Editing an antibody against the CARD19 CARD domain

The target was the CARD domain of bovine caspase recruitment domain-containing protein 19. Its site was a mostly helical surface with an adjoining loop, mixing hydrophobic and charged side chains, and the binder was an antibody Fv. All structures and binding outcomes here were predicted by computation, and none was measured.

Target sequence: DRLVQDTPFLTSLGRLSEQQVDRIILQLNRYYPQILSNKDAEKFRNPKLSLRVRLCDLLGHLQRSGERDCQEFYRALYIHAQPLHSCLPSRH

Starting binder: VH: EVQLVESGGGLVQPGRSLRLSCTASGFTFSDYDFDWVRQAPGKGLEWVAEIEAGGEDVHTEYAESVKGRFTISRDDSKSIVYLQMNSLRTEDTALYYCTRMYVITINFILTAYMDVWGKGTTVTVSS VL: DIQMTQSPSSVSASVGDRVTITCRASQSVRTLLNWYQQKPGKAPKLLIYKASNLYSGVPSRFSGSGSGTDFTLTISSLQPEDFASYFCQQTAYSEKTFGGGTKVEME

Here is the predicted structure of the unmutated complex.
Amino acid sequence: DRLVQDTPFLTSLGRLSEQQVDRIILQLNRYYPQILSNKDAEKFRNPKLSLRVRLCDLLGHLQRSGERDCQEFYRALYIHAQPLHSCLPSRH
Amino acid sequence: EVQLVESGGGLVQPGRSLRLSCTASGFTFSDYDFDWVRQAPGKGLEWVAEIEAGGEDVHTEYAESVKGRFTISRDDSKSIVYLQMNSLRTEDTALYYCTRMYVITINFILTAYMDVWGKGTTVTVSS
Amino acid sequence: DIQMTQSPSSVSASVGDRVTITCRASQSVRTLLNWYQQKPGKAPKLLIYKASNLYSGVPSRFSGSGSGTDFTLTISSLQPEDFASYFCQQTAYSEKTFGGGTKVEME
């Protein structure tokens, strides 16, 4: 699966900033189609947990939700972190 | 040959500043996070600060006891981690270790640990 | 702030003894808990990561268990080189907090 392949890349080397992750979560929560419920969005934005832990939680949740939710994540990644999107292991 | 070497410790009066350096060798510096951990004489380990990989102004975190006084930074071109310590207090007296944090995610499960430690540099804050 | 409480703070034991050290977190740290060993005058070294995984080169007499808030480190048959201090550390939260340590000393 694309997200399984891409997760080690996405969660390492500071590739996604706190800001970028917040913007991705906001898009998935607040824009059509709503991928993340308000409850899930709050869970993945808990500032006490490290960013890497929150990102792992988010990506694992999306994987379990199905391929359409994963596709919306990649759309959000393209919008908020385009250079990173172009370097994804799954695109090679 | 993987190595971290701390320097810059010394004896200083309360209220003064010091900058610690941690020089790394034997591995790709830019791939790793780095932390400072201190140990007061006869006491346990206290996590102080972390700087993540990803460039000069990447994510940093601080222990509450040092927040606002200490600044961690890195220079990837020189493979050096710094700890700028301002407004030093007697309770900052400790041996300061530089550590390398290994972080990896497999199947959405995070692994993170400190796999390389320096020998430490001693900071004594005394009037 | 997350607190990490180790017990006991020290234990006196003999070579061959089974030694159990506990670490309790004030909030769940999942399985993101490491154990380190520190001998006098030396830097710490990693023993166990992610609660139960033995780091490369660490003897099999060391084992770890637990998840959530309660964790144990067990030394099944204490050896002379195991007299040292042991520290747990959580990595689930932004602050990478250590426990207070447990000193294992010769009886």

Numbering runs sequentially along each chain, without an antibody scheme. Binder residues are always marked heavy or light, and all others belong to the target.

In the starting model, heavy D33 and heavy E52 formed salt bridges with target R52, while heavy V103, heavy T105, heavy F108 and heavy L110 lay against the helices. Light R30 paired with target D57, and light positions 92 to 94 followed the loop from K48 to S50. Each mutant was built on, and compared with, the best design so far, called the baseline.

Taken as a whole, the mutant with heavy S30->I, heavy D33->Y, heavy T105->V and light S94->D was predicted to bind less tightly than the baseline. Heavy Y33 touched L13 and hydrogen bonded to R52, but the salt bridges to that arginine disappeared. Heavy V105, lacking threonine's hydroxyl, lost the hydrogen bond to T11, and light D94 lost the backbone bond to K48. These polar losses probably mattered, though no single edit could be blamed. The starting design remained the baseline.

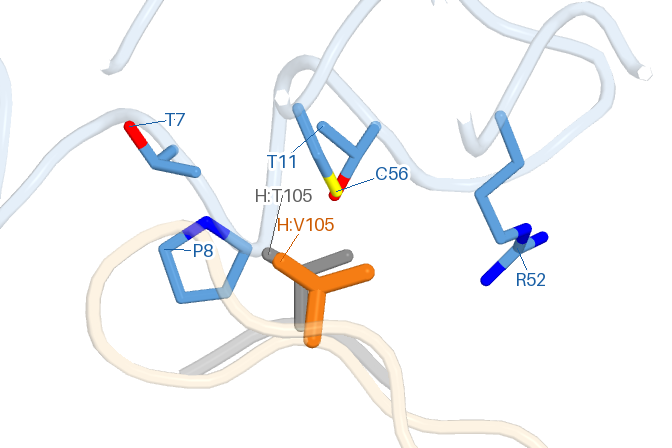
Heavy T105->V near target T7, T11, R52 and C56, with the old side chain gray, the new one orange and target residues blue. Here and below, any dashes link polar atoms that lie close in one sampled model; some don't hold up in repeat predictions, and the text doesn't count them.

With heavy E52->Q and light A92->Y, predicted binding improved. Heavy Q52 gave up its salt bridge but still rested against R52. Light A92 had offered a backbone hydrogen bond to S50, whereas the tyrosine lay against L49 and V53, and light S94 gained hydrogen bonds to the loop's backbone. Covering that hydrophobic patch may have outweighed the lost charge pair. Both edits entered the baseline.

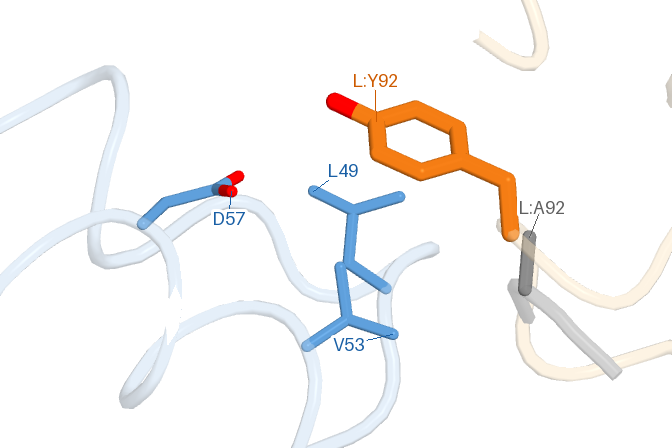
Light A92->Y beside target L49, V53 and D57.

Giving the binder heavy Q52->R, heavy G55->I, heavy V58->P and heavy I104->R resulted in weaker predicted binding. Heavy R52 put a positive charge close to the target's own R52, a likely source of repulsion. The other new side chains made no lasting contact, while heavy L110 left C56 and light S94 lost its recently gained hydrogen bonds. The edits were dropped.

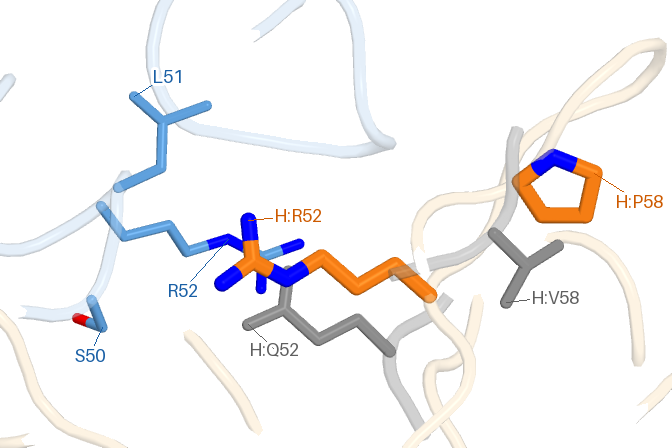
Heavy Q52->R and heavy V58->P with target S50, L51 and R52.

When heavy V103->G and light Y92->W went into the binder, computed affinity fell sharply. Light W92 covered L49 and V53 much as tyrosine had. Heavy G103, however, replaced valine's side-chain contact with R52 by a backbone hydrogen bond, and that arginine also lost its salt bridge to heavy D33 and its contact with heavy Q52. This suggested a disrupted pocket around R52, although the tryptophan could have contributed. Neither edit was kept.

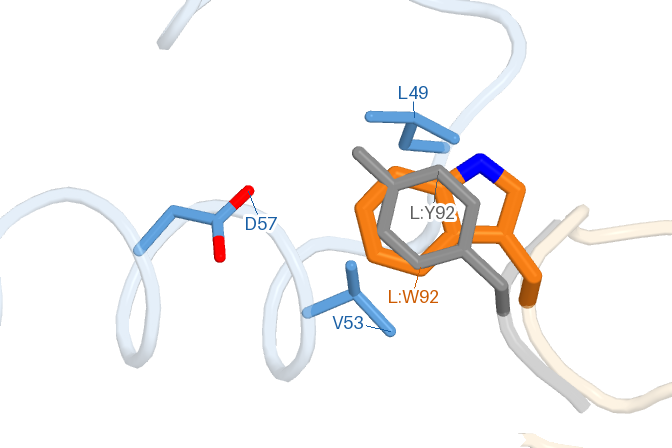
Light Y92->W beside target L49, V53 and D57.

Next came heavy G55->L with light T91->I, a predicted improvement on the baseline. The edited residues explained little: heavy G55 had grazed L13 and the leucine found no steady partner, while light I91 only brushed S50 and V53. The effect may have been indirect, since heavy D31 met L13, heavy H59 met L51 and light Y92 gained a backbone bond to S50, even as some other loop contacts lapsed. This mutant became the baseline.

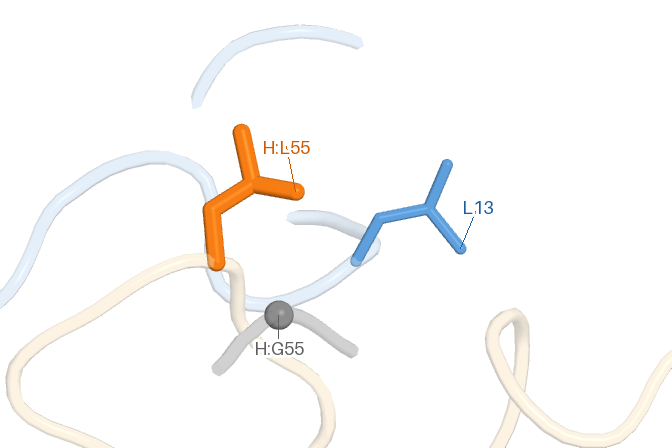
Heavy G55->L near target L13.

When heavy V58->P and light I91->T were modeled, the complex was destabilized. Heavy position 58 had no steady target contact either way, and light T91 merely grazed V53. Yet the contacts just gained with L13, L51 and S50 all vanished. That fitted an indirect role for light I91 in this setting, but proline restricts the backbone and could also have been responsible. The baseline stood.

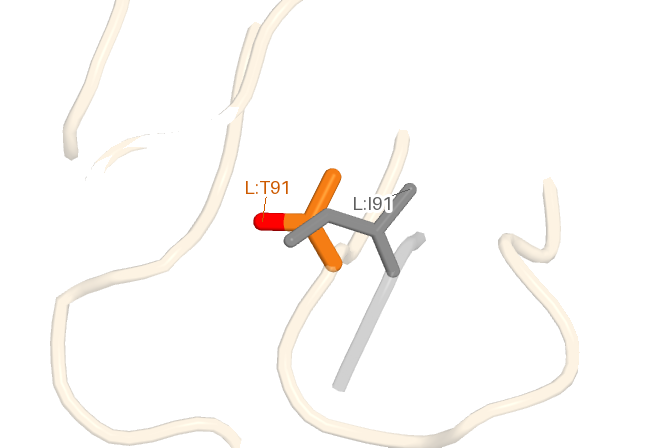
Light I91->T, with no target residue close enough to be drawn.

The mutant carrying heavy A53->F and heavy H59->K was expected to bind about as tightly as the baseline. Heavy F53 touched L13, as alanine had. Heavy K59 formed a salt bridge with E18, replacing histidine's hydrogen bond there and its contact with L51. Elsewhere, heavy L55 gained a backbone bond to L13, but heavy L110 came away from V53 and C56. Gains and losses apparently balanced, and the edits were set aside.

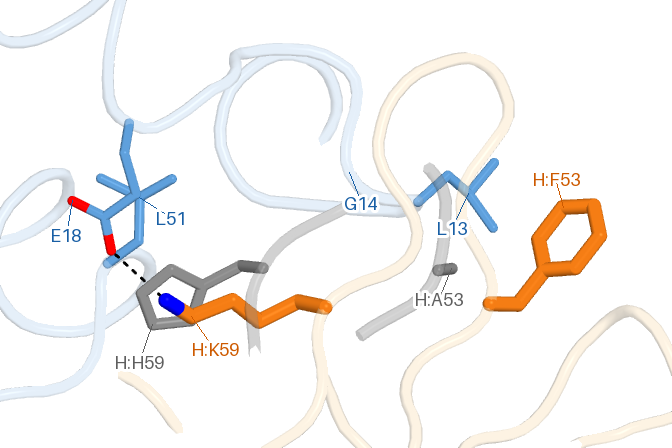
Heavy A53->F and heavy H59->K with target L13, E18 and L51.

Under heavy T105->F and light Y93->L, predicted binding was severely impaired. Heavy F105 touched T11, R52 and C56, but lost threonine's hydrogen bond to T11 and its contact with T7, and heavy L110 parted from C56. Light L93 still reached L49. A bulky ring in a spot suited to a small polar residue seemed the likelier cause, though the edits were not tested separately. Both were discarded.

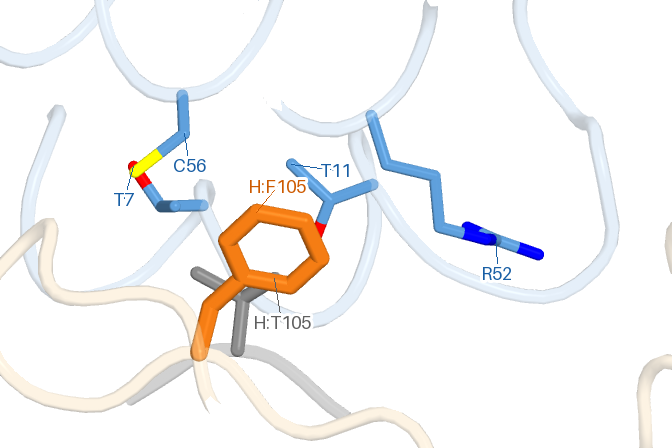
Heavy T105->F among target T7, T11, R52 and C56.

Taking on heavy D31->I and light S94->W brought essentially no change in predicted binding. Light W94 spread over K48 and S50 and kept the backbone-to-backbone bond with K48, but gave up some of serine's other hydrogen bonds to the loop. Light D1 gained a salt bridge with K48, while heavy I31 only skimmed L13 and heavy L110 lost V53 and C56. The added bulk seemed to trade one set of contacts for another, and the baseline stayed.

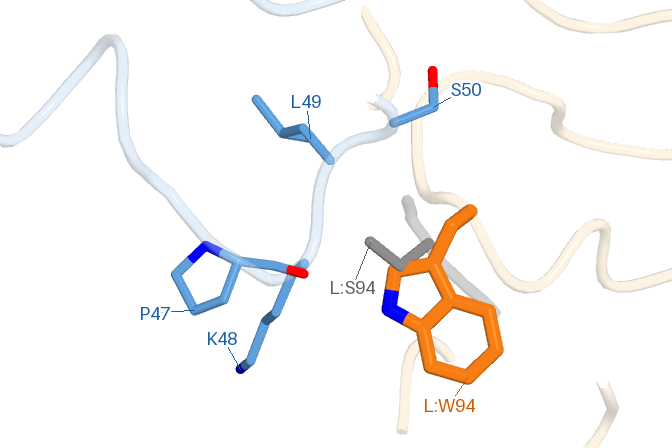
Light S94->W along target P47, K48, L49 and S50.

Once heavy D31->N and light Y93->F were put in, computed affinity rose slightly. Both edits were conservative, one removing a charge and the other a hydroxyl. Heavy N31 still lay against L13 and light F93 against L49, and heavy H59 settled against E18. These nearly unchanged contacts did not clearly explain the small gain. The pair was carried forward.

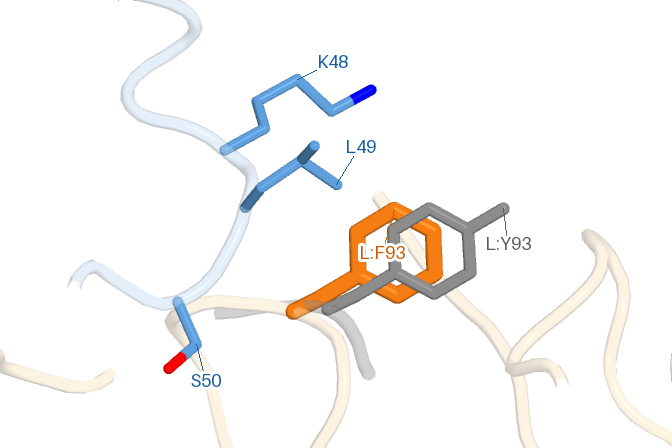
Light Y93->F beside target K48, L49 and S50.

The next mutant combined heavy D57->E, light I91->T, light Y92->F and light F93->Y, and was predicted to be level with the baseline. The longer heavy E57 hydrogen bonded to S17, which aspartate had scarcely reached, and heavy N31 and heavy L55 picked up R15. The edited light residues kept their contacts, so the hydroxyl of light Y92 appeared unnecessary for covering L49 and V53. None of these edits was retained.

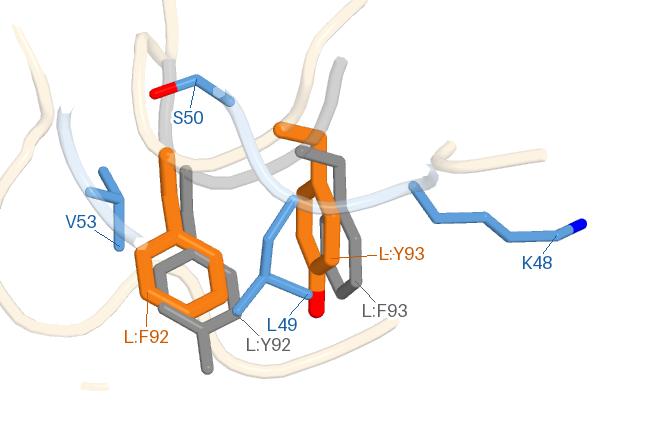
Light Y92->F and light F93->Y with target K48, L49, S50 and V53.

When heavy D57->E was modeled with light Y92->H, the stability of the complex was about the same. This time heavy E57 only brushed S17 and Q19, so its earlier hydrogen bond looked dependent on context. The smaller ring of light H92 let go of V53 but kept L49 and the backbone bond to S50, suggesting that reaching V53 from here was dispensable. The baseline was unchanged.

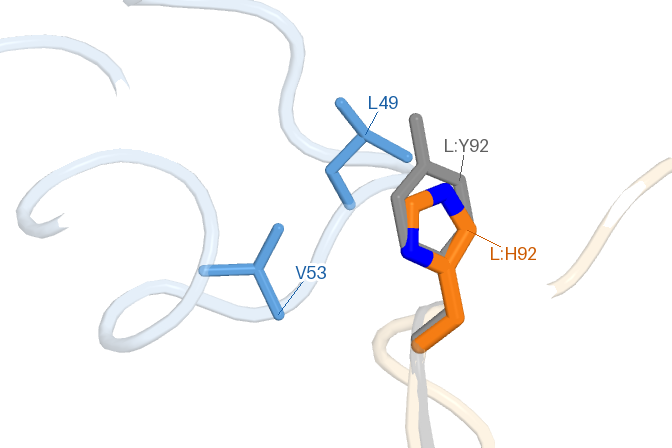
Light Y92->H beside target L49 and V53.

Taken together, heavy V58->P, heavy Y102->H, light Y92->H and light K96->L were predicted to make binding slightly tighter. Neither edited heavy residue had a steady target contact, and light H92 again held L49 and S50 without V53. Light K96 had grazed S50, whereas the leucine grazed R52, which gained a salt bridge to heavy E50 and loosened from heavy Q52. Removing a nearby positive charge may have favored that pairing, but this was not isolated. All four edits joined the baseline.

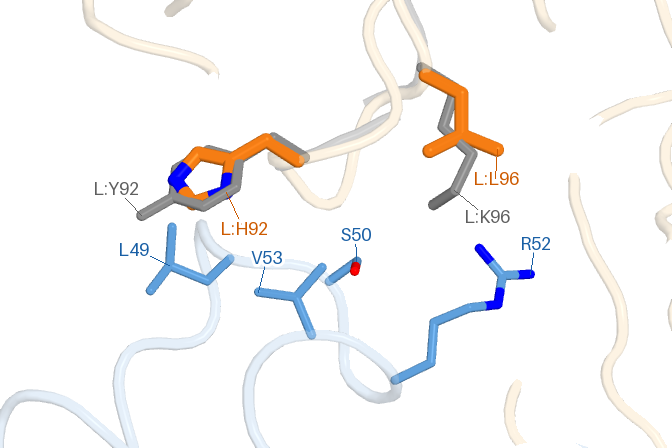
Light Y92->H and light K96->L with target L49, S50, R52 and V53.

With heavy N31->L, heavy Q52->E, heavy G54->L and heavy L110->V, predicted binding was greatly impaired. The contacts did not account for this. Heavy L31 loosened from L13, but heavy E52 made salt bridges with R15 and R52, heavy L54 reached R15 and S17, and the shorter heavy V110 still touched R52, V53 and C56. Burying another acid or replacing a flexible glycine might have carried a hidden cost. The mutant was dropped.

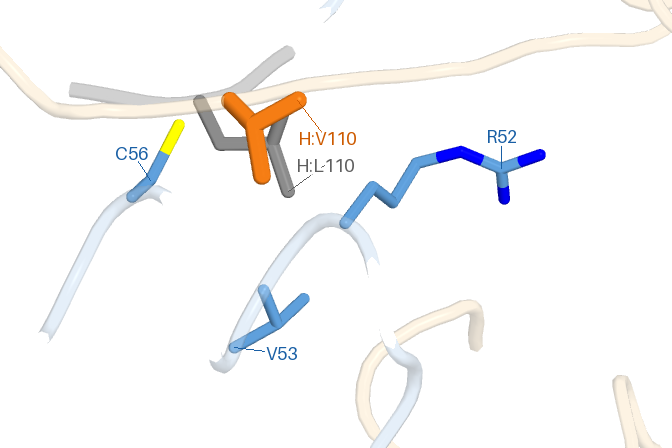
Heavy L110->V against target R52, V53 and C56.

Giving the binder heavy G54->K and heavy M101->W produced no real change in predicted binding. Where glycine had only skirted R15, heavy K54 hydrogen bonded to its backbone and to Q20. Heavy W101 leaned on R52 more fully than methionine had, while heavy N31 lost L13. Glycine thus seemed replaceable at heavy position 54, at least in this pairing, but the edits were not adopted.

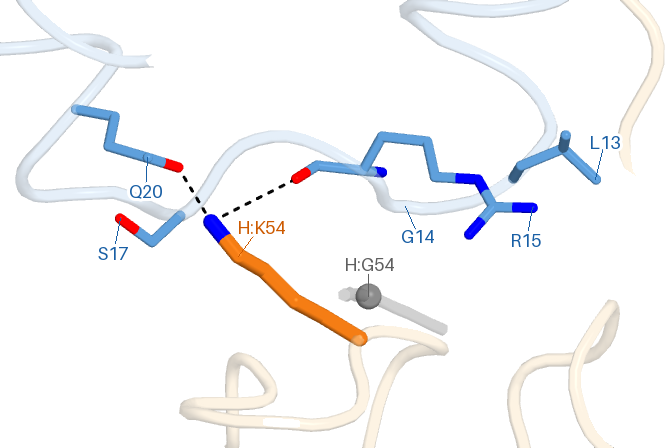
Heavy G54->K near target R15, S17 and Q20.

When heavy L55->W and light H92->N were introduced, computed affinity held. Heavy L55 by now touched L84, and the tryptophan extended that contact to F9, P83 and C87 while hydrogen bonding to the backbone of L13. Light N92 kept the backbone bond to S50 but no longer covered L49. The changes may have offset each other, or both may have mattered little. The baseline remained.

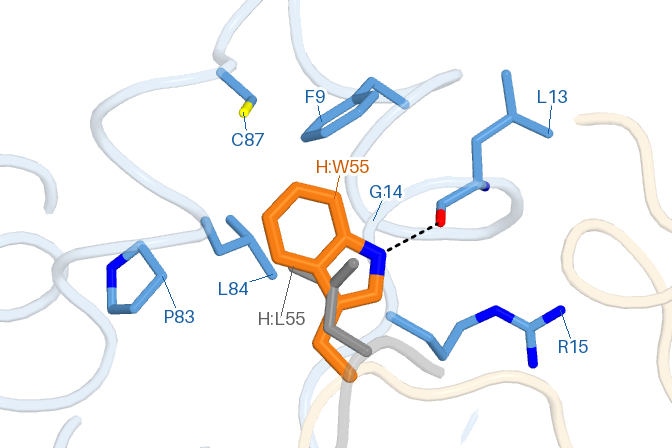
Heavy L55->W among target F9, L13, P83, L84 and C87.

Then came heavy N31->D with light F93->Y, predicted to be roughly equal to the baseline. These restored starting residues kept their contacts with L13 and L49, and K48 gained a contact with light Y93 and a hydrogen bond from light Q27. The earlier benefit of the opposite edits therefore looked marginal or dependent on context. The reversions were not kept.

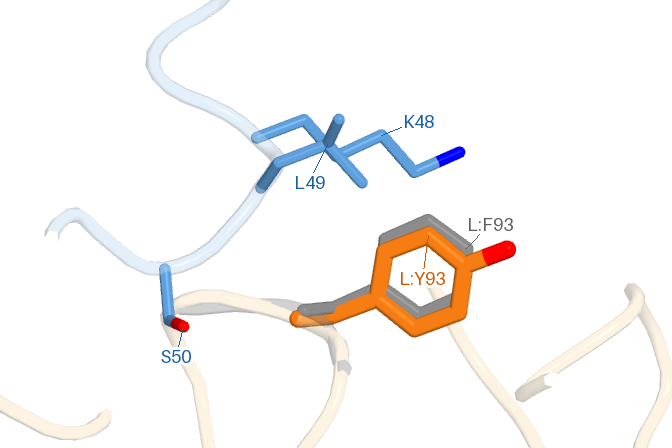
Light F93->Y beside target K48, L49 and S50.

The best design overall carried heavy D31->N, heavy E52->Q, heavy G55->L, heavy V58->P and heavy Y102->H, with light T91->I, light A92->H, light Y93->F and light K96->L. It was predicted to bind far better than the start, and its interface was modeled with confidence.

Final binder: VH: EVQLVESGGGLVQPGRSLRLSCTASGFTFSNYDFDWVRQAPGKGLEWVAEIQAGLEDPHTEYAESVKGRFTISRDDSKSIVYLQMNSLRTEDTALYYCTRMHVITINFILTAYMDVWGKGTTVTVSS VL: DIQMTQSPSSVSASVGDRVTITCRASQSVRTLLNWYQQKPGKAPKLLIYKASNLYSGVPSRFSGSGSGTDFTLTISSLQPEDFASYFCQQIHFSELTFGGGTKVEME

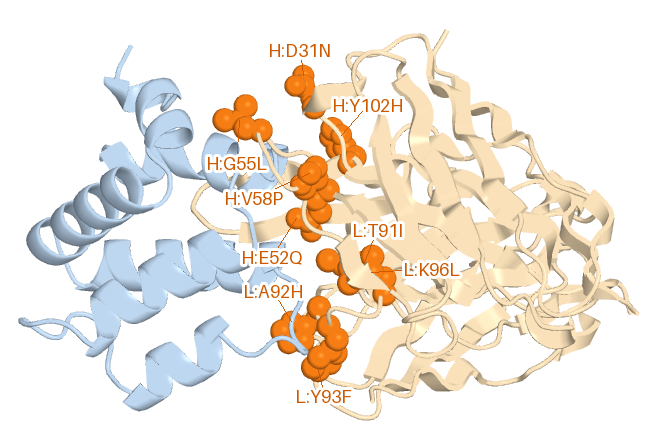
The whole final complex, with the target pale blue, the binder pale orange and side chains that differ from the start as orange spheres.

The predictions favored a binder that surrounded target R52 with both charge and hydrophobic contact: acids at heavy 33 and heavy 50, valine at heavy 103 and leucine at heavy 110. They also favored a small hydroxyl-bearing side chain at heavy 105, bonded to T11. Heavy F108 spread its ring over L3, V4, T7, L59, G60 and Q63, and light R30 paired with target D57, though neither was ever varied. Along the target loop, the favored arrangement was rings at light 92 and light 93 over L49, with light 92 and light 94 hydrogen bonding to the backbone.

The predictions argued against a positive charge at heavy 52, shrinking heavy 103 or heavy 110, and a hydrophobic replacement at heavy 105, although each was seen only alongside other edits. Extra contacts around S17, Q20 and L84 brought no clear predicted gain, so the models favored preserving the pocket around R52 and the hold on the neighboring loop over reaching for more surface.